# Editing a minibinder against a cubilin CUB domain

The target is a CUB domain from human cubilin, a receptor involved in vitamin B12 uptake and protein reabsorption in the kidney. The binding site combines aromatic residues on the domain's strands with the proline-containing loops beside them.

Target sequence: CGGTLYGDRGSFTSPGYPGTYPNNTYCEWVLVAPAGRLVTINFYFISIDDPGDCVQNYLTLYDGPNASSPSSGPYCGGDTSIAPFVASSNQVFIKFHADYARRPSAFRLTWDS

Starting minibinder, 63 residues: SNYYEYFAFRARSRDDGRSSTYLLAFNLDDSGADEDDVREEARRVFRAWFEDDDAEAEAIVSQ

Computed backbone of the complex, before any changes:
Amino acid sequence: CGGTLYGDRGSFTSPGYPGTYPNNTYCEWVLVAPAGRLVTINFYFISIDDPGDCVQNYLTLYDGPNASSPSSGPYCGGDTSIAPFVASSNQVFIKFHADYARRPSAFRLTWDS
Amino acid sequence: SNYYEYFAFRARSRDDGRSSTYLLAFNLDDSGADEDDVREEARRVFRAWFEDDDAEAEAIVSQ
Repeated sequence: CGGTLYGDRGSFTSPGYPGTYPNNTYCEWVLVAPAGRLVTINFYFISIDDPGDCVQNYLTLYDGPNASSPSSGPYCGGDTSIAPFVASSNQVFIKFHADYARRPSAFRLTWDS
Repeated sequence: SNYYEYFAFRARSRDDGRSSTYLLAFNLDDSGADEDDVREEARRVFRAWFEDDDAEAEAIVSQ
């Protein structure tokens, strides 16, 4: 899972989507839009099982190409109020951390520029 | 502004006959997704999550 995604738009999912992601899943993506564009990420569908503190299973978004970039998150649960994430550049780094899910869980995020 | 589509599905356990309703929410804001495509995706998610249950897929569309 993970990798570098190029283009002006796209989407990415939890491993095994639409099924539940495997135990001990750790994915990293880098989104690279054309230079001069700003990446926007939409939370199209998110249902990440977690006890409520987003420590066991979560997504983290970073405004830049790596984990040293300013972060947003962690995100977990099935929140229907998450505003789009608007980056300050053409690159976003994403980490998905999942130890195990006790209930069915999956996500799909979309992005454009 | 956010625009969410909600899909309700009922799953009945084979073990005790109890039914549960599950609500899946999809954010259609700025997604470009057609409602029929999103409904089919919701159905796919539900089937993947509850493949072994007797399930009634009944979409309850709300705004």

Nothing here comes from an experiment: all structures and binding effects are computational predictions.

The binder's second strand runs along target Tyr44 and Phe45, while its first strand meets target Thr80. Its first helix stretches from target Tyr44, past Tyr17 and Pro18, to Pro104. Each candidate makes several edits to the parent sequence, meaning the best binder design up to that point, and is compared with it.

## The helix face

When you put A25S and W49M into the binder, predicted affinity holds about steady. On the helix, methionine keeps tryptophan's contacts with target Phe45, Pro104 and Ser105, but loses the contact with Gly19 and the hydrogen bond to the Pro18 backbone. That bond may be dispensable, although new hydrogen bonds between binder Asn27 and target Asn42 could be compensating. Ser25, on the second strand, only grazes the target, as alanine does. Neither edit is kept.

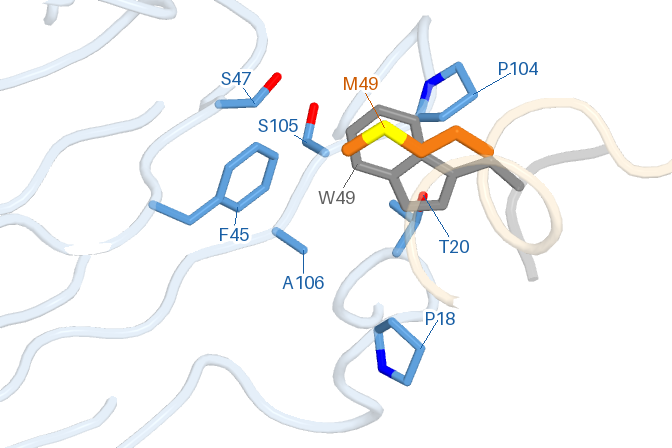
W49M, with the old side chain in gray, the new one in orange and target residues including Pro18, Phe45 and Pro104 in blue. Each close-up shows one of several predicted models, with close polar atoms joined by dashes; the text follows the consensus of the predictions, so the two can differ.

The candidate with D30T and E41I is predicted to be a far worse binder than the parent sequence, and is dropped. Binder Glu41 hydrogen-bonds to target Tyr17 and Tyr44 and forms a salt bridge with Arg108, none of which an isoleucine side chain can do. Since binder Asp30, in a loop, only brushes target Asn42, E41I is the likelier cause, but no reliable bound structure emerges to check this.

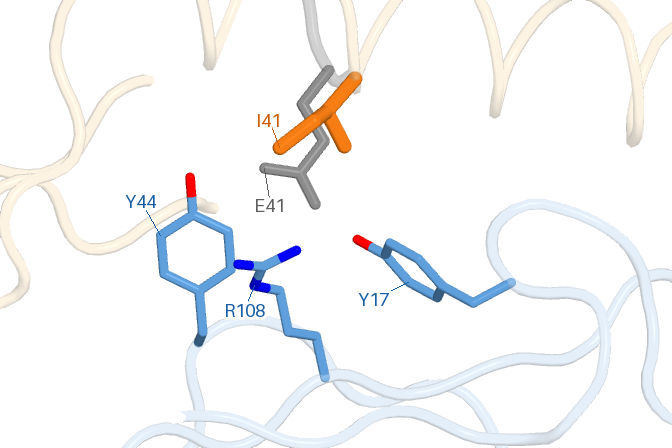
E41I with target Tyr17, Tyr44 and Arg108.

## The strands and the adjoining loop

For N27I with D29Y, the predicted outcome is a loss of affinity, so the parent sequence stays. Binder Ile27 keeps the backbone hydrogen bond to target Tyr44, but its packing shifts from Tyr44 to Phe43. Loop residue Tyr29, like the aspartate it replaces, finds no lasting partner on the target. Binder Tyr4 also moves its hydrogen bond from the backbone of target Thr80 to that of Ile82, so the strands may be seated less favorably.

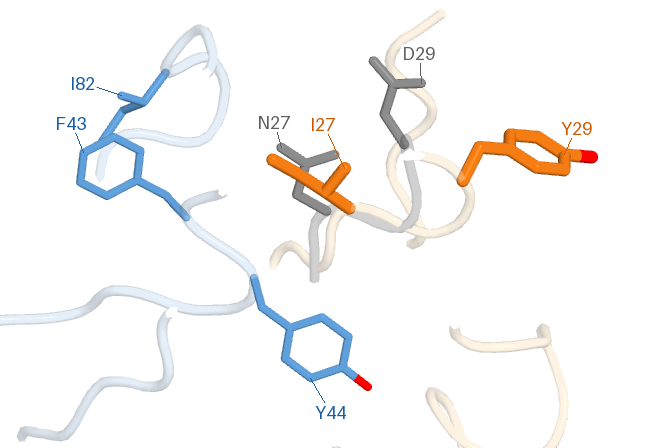
N27I and D29Y with target Phe43, Tyr44 and Ile82.

Put Y6A and D29N into the binder, and computed affinity stays about level. The first strand lets go of target Thr80 at both positions 4 and 6. Meanwhile, binder Asn29 hydrogen-bonds to target Asn42 and rests against Pro84, contacts the aspartate lacks. Losses and gains plausibly cancel, and the edits are not carried forward.

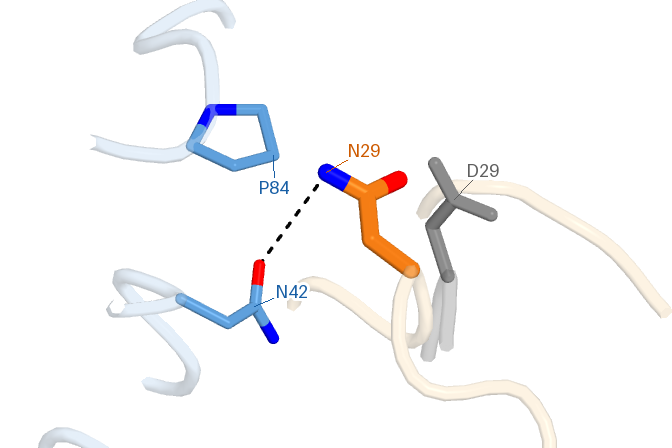
D29N with target Asn42 and Pro84.

## Around the target's aromatic residues

The A25V, F26R and E41F candidate is modelled as a much poorer binder than the parent sequence, and is discarded. It has no dependable placement on the target, so only the old contacts offer clues. Binder Phe26 lies against target Tyr44 and Phe45, where arginine would replace a ring with a flexible, charged chain. Phenylalanine at binder position 41 cannot supply glutamate's polar bonds. Either could be costly, and the effect of A25V is not separable.

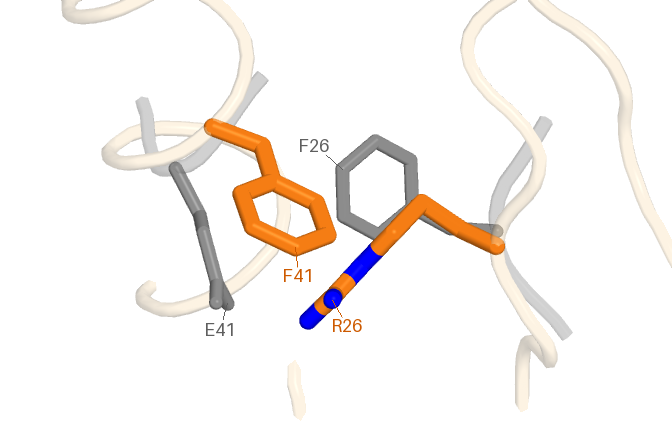
E41F and F26R, with the old binder laid onto the new pose and no target residue near enough to draw.

For V38M with V45Y, the prediction is a large loss of affinity, with no trustworthy complex, and neither edit stays. Both valines are on the binder's helix: Val38 touches target Tyr44, and Val45 nestles among target Tyr17, Pro18 and Phe45. Tyrosine is probably too bulky for the latter space, though the longer methionine could also interfere.

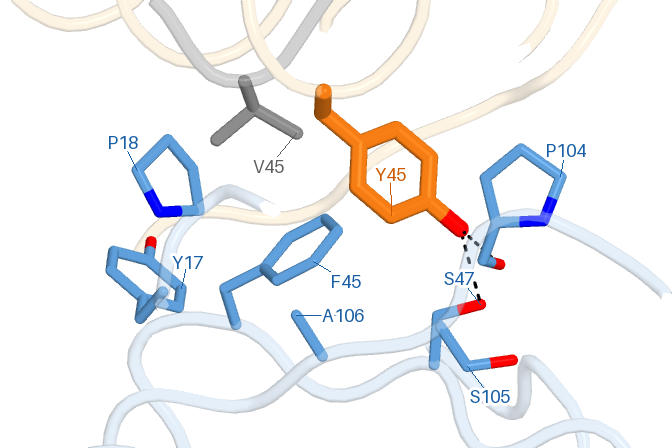
V45Y with target residues including Tyr17, Pro18 and Phe45.

When you introduce R44S, V45F and W49L, predicted affinity falls steeply, and the candidate is set aside. Its binding geometry is uncertain, but all three original helix residues contact target Pro18. The edits shorten two side chains and enlarge the one between them, which could both crowd that target loop and leave gaps around it.

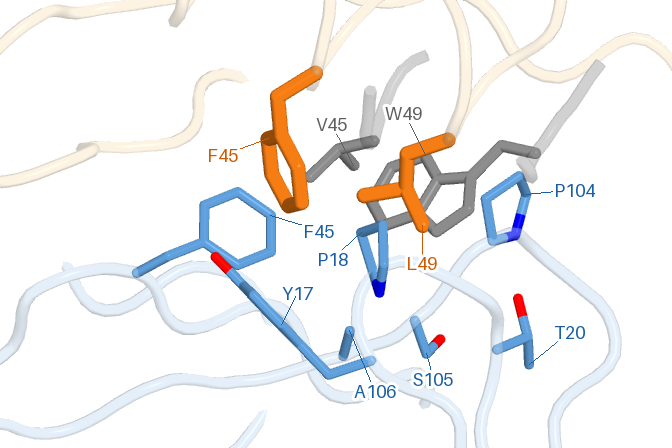
W49L and V45F with target residues including Pro18, Phe45 and Pro104.

With F26L and V45Y, the binder is expected to be far weaker than the parent sequence, which remains the starting design. Again, there is no well-defined complex. Leucine keeps binder position 26 hydrophobic but removes the ring facing target Tyr44 and Phe45. Still, this candidate and the previous two share an aromatic residue at binder position 45, making crowding there the simplest inference.

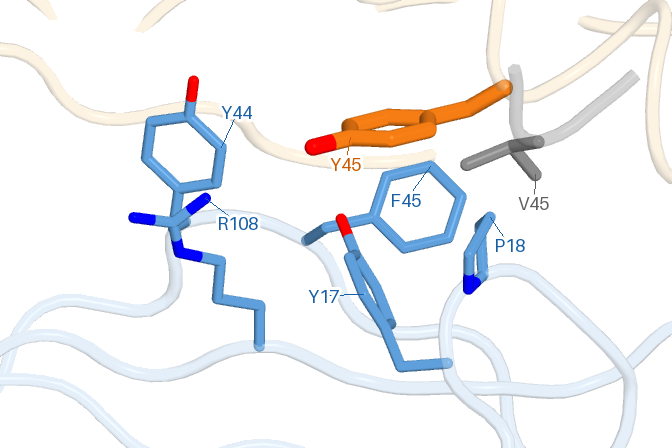
V45Y with target residues including Tyr17, Tyr44 and Arg108.

## From the strand edge to the proline loops

For Y6G with N27L, the predicted outcome is essentially unchanged affinity, and the edits are left behind. Glycine gives up binder Tyr6's contact with target Thr80. Binder Leu27 preserves the backbone hydrogen bond to target Tyr44 and extends its packing from Tyr44 to include Asn42 and Phe43, perhaps making up the difference. That bond survives because it uses main-chain atoms, which leucine offers as well as asparagine does.

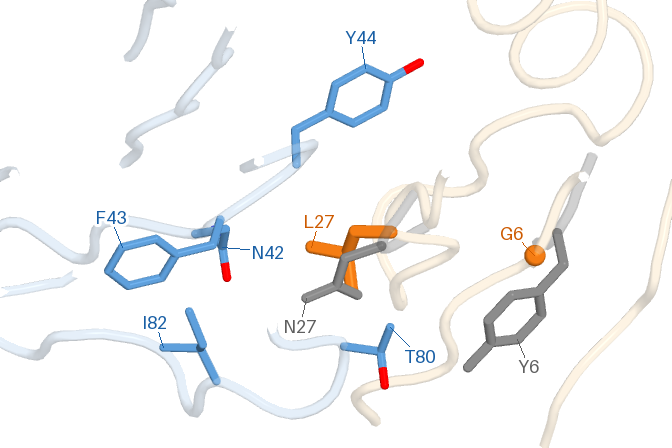
N27L and Y6G with target residues including Asn42, Tyr44 and Thr80.

When you put R44A and W49F into the helix, predicted affinity rises slightly, and this candidate becomes the parent sequence. Binder Ala44 only skims target Pro18, which arginine leans against. Binder Phe49 gives up the hydrogen bond to target Pro18 and the contact with Gly19, but retains Phe45, Pro104 and Ser105 and adds Ala106. A compact ring may suit this largely nonpolar patch, though the small gain belongs to the pair.

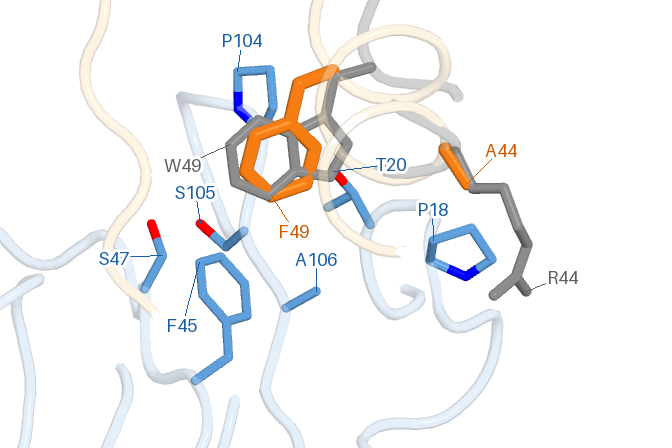
W49F and R44A with target residues including Pro18, Phe45 and Ala106.

The D53Y and Q63N candidate is predicted to bind slightly better than the parent sequence, and takes its place. Binder position 53 is on the third strand and position 63 ends the chain. Neither keeps up contact with the target before or after editing, so the contacts do not explain the gain.

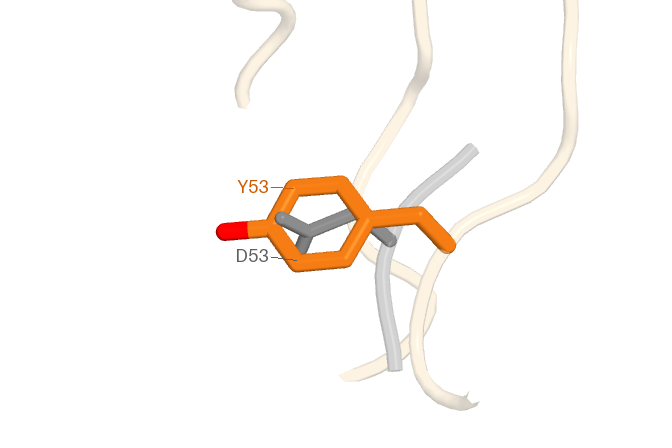
D53Y, with no target residue close enough to draw.

## The helix against target Pro18 and Pro104

For Y22F, V45I and F49R, the computed outcome is lower affinity, and none is retained. Binder position 22, on the second strand, stays clear of the target, while Ile45 meets the same target residues as valine. Binder Arg49 hydrogen-bonds to target Ser47 and the Pro104 backbone, but loses the ring's contacts with Phe45, Ser105 and Ala106. The new polar bonds probably fail to repay that lost packing.

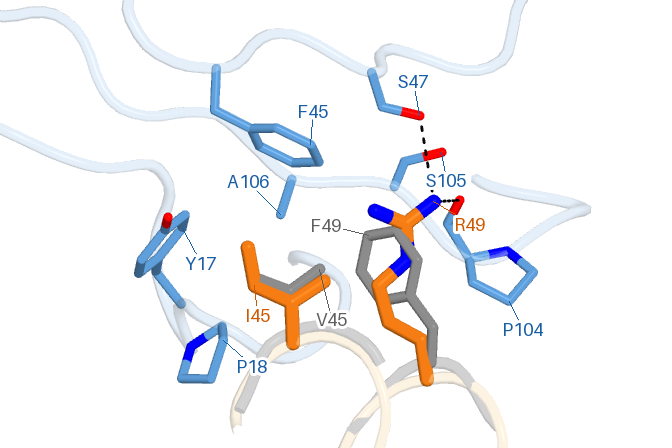
F49R and V45I with target residues including Phe45, Ser47 and Pro104.

Introduce D29T and V45R, and predicted affinity drops sharply, leaving the parent sequence in place. No convincing bound arrangement appears. Binder Asp29 only brushes target Asn42, whereas V45R would force a long, charged side chain among target Tyr17, Pro18 and Phe45, making it the likelier problem.

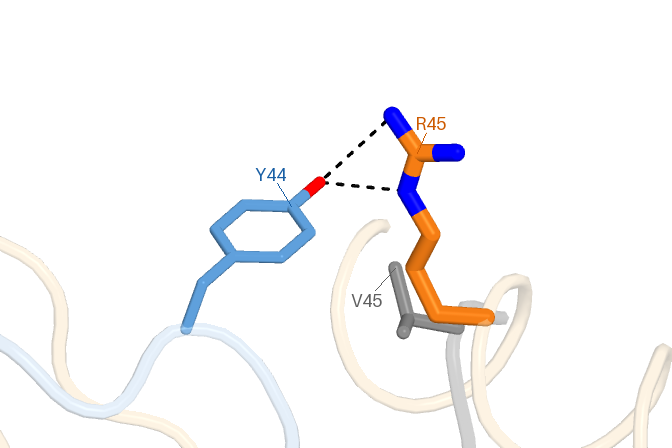
V45R with target Tyr44, the old binder laid onto the new pose.

The candidate with D29T, V45I and F50Y is a better predicted binder and becomes the parent sequence. Binder Ile45 still meets target Tyr17, Pro18 and Phe45, and its extra carbon may fill that space more snugly. In the binder's loops, Thr29 has no lasting target contact, and Tyr50 gains a glancing one with target Pro104. No edit is isolated, but finding D29T tolerated here strengthens the case against V45R.

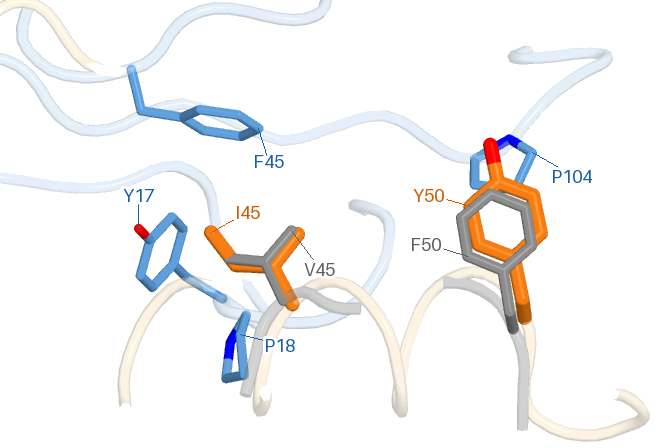
V45I and F50Y with target Tyr17, Pro18, Phe45 and Pro104.

## The first strand and target Thr80

For Y4I with A25S, the prediction is little change in affinity, and the parent sequence stands. Binder position 4 moves from target Thr80 to Ser81, and binder Tyr6 also leaves Thr80. However, binder Ser25 now hydrogen-bonds to that threonine, which alanine only grazes, and binder Asn27 bonds to its backbone. This target loop seems to accept alternative partners.

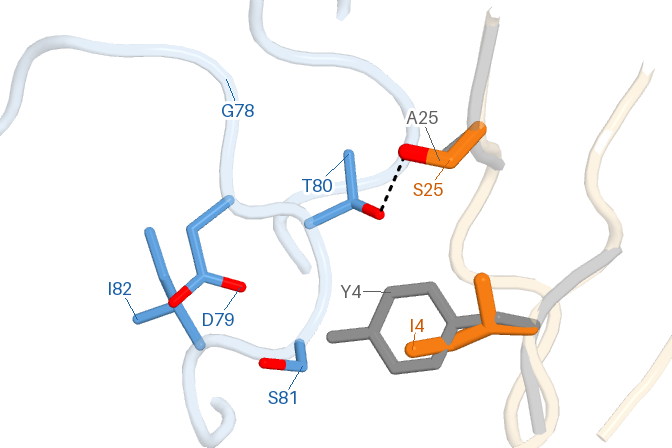
A25S and Y4I with target residues including Asp79, Thr80 and Ser81.

When you add S13R and D15R, predicted affinity rises, and both edits join the parent sequence. They sit on the binder's first strand and the following loop, where neither old nor new residues hold a target contact. The binder does become more positive, which might favor long-range attraction to a target with more acidic than basic residues, but the contacts themselves give no explanation.

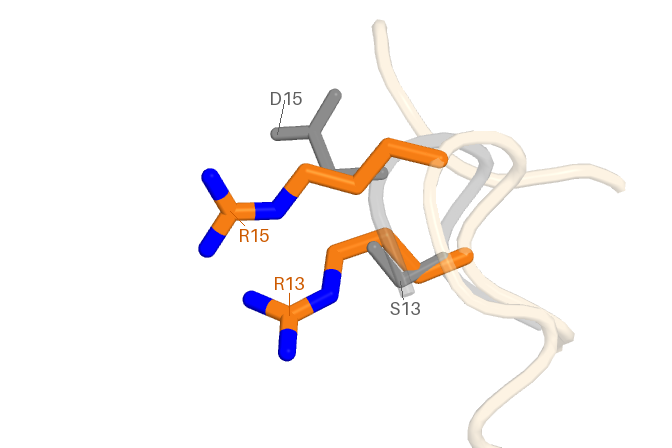
S13R and D15R, with no target residue near enough to show.

The A25V, D34T and E40A candidate is modelled as a worse binder than the parent sequence, and is not kept. Binder Val25 presses more closely against target Thr80, while binder Tyr6 loses its hydrogen bond and packing there, and binder Asn27 stops resting against target Tyr44. Valine's branched side chain may displace its neighbors. Binder positions 34 (loop) and 40 (helix) stay off the target, but could act through the fold.

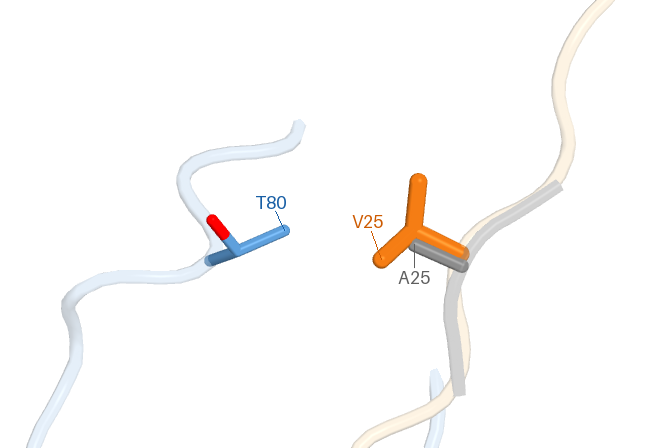
A25V with target Thr80.

## The helix over target Tyr17 and Phe45

For E41V, A44M and I45Y, the predicted outcome is a large loss of affinity, and the candidate is dropped. Its position on the target is unresolved. Valine cannot reproduce glutamate's bonds to target Tyr17, Tyr44 and Arg108, while methionine and tyrosine both add bulk where the helix meets target Pro18. Lost polar bonds and crowding may both contribute.

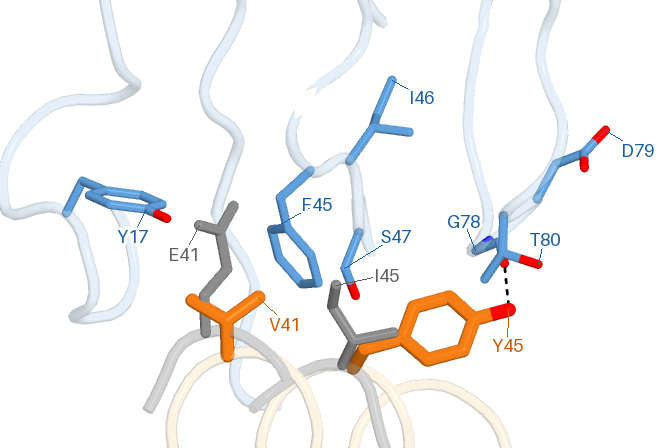
I45Y and E41V with target residues including Tyr17, Phe45 and Thr80, the old binder laid onto the new pose.

Put Y4I, I45V and F49M into the binder, and computed affinity falls, so the parent sequence is unchanged. Binder Ile4 touches target Ser81 in place of tyrosine's hydrogen bond and packing at Thr80. Binder Tyr6 also loses target Thr80, and binder Ala44 loses target Pro18. The binder's Val45 and Met49 keep their predecessors' partners, but a smaller side chain and a more flexible one may fit them less closely. The three effects cannot be separated.

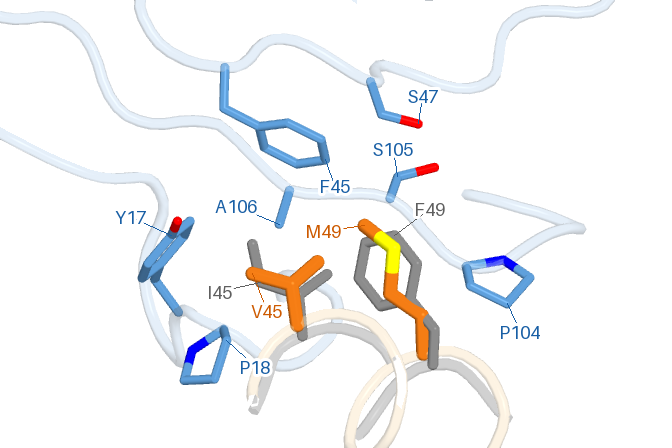
F49M and I45V with target residues including Pro18, Phe45 and Pro104.

## The whole interface

The best design overall is the candidate that adds S13R and D15R, carrying with it D29T, R44A, V45I, W49F, F50Y, D53Y and Q63N. It is predicted to bind far better than the starting design, and its interface is modelled with confidence.

Final sequence: SNYYEYFAFRARRRRDGRSSTYLLAFNLTDSGADEDDVREEARAIFRAFYEDYDAEAEAIVSN

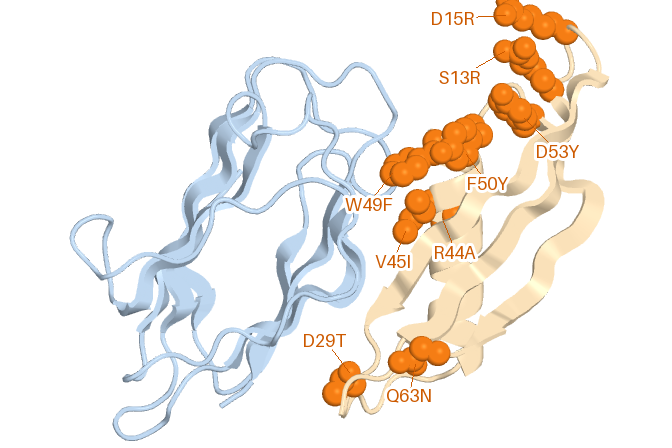
The final complex, with the target in pale blue, the binder in pale orange and side chains that differ from the start as orange spheres.

The predictions favor a binder helix with glutamate at 41 to engage target Tyr17, Tyr44 and Arg108. They favor a modest, branched hydrophobic residue such as isoleucine at binder position 45, and a nonpolar ring such as phenylalanine at 49. Alanines at binder positions 44 and 48 are enough to meet target Pro18.

Alongside the helix, binder Leu24, Phe26 and Leu28 cover target Tyr44 and Phe45, and the backbone at binder position 27 pairs with target Tyr44. Binder Tyr4 and Tyr6 hold target Thr80, although other contacts can apparently substitute. Added positive charge at binder positions 13 and 15 is also favored.

Because edits always come in groups, the cautions are inferences too. The predictions argue against hydrophobic replacements for binder Glu41, aromatic residues or arginine at 45, and arginine at 49.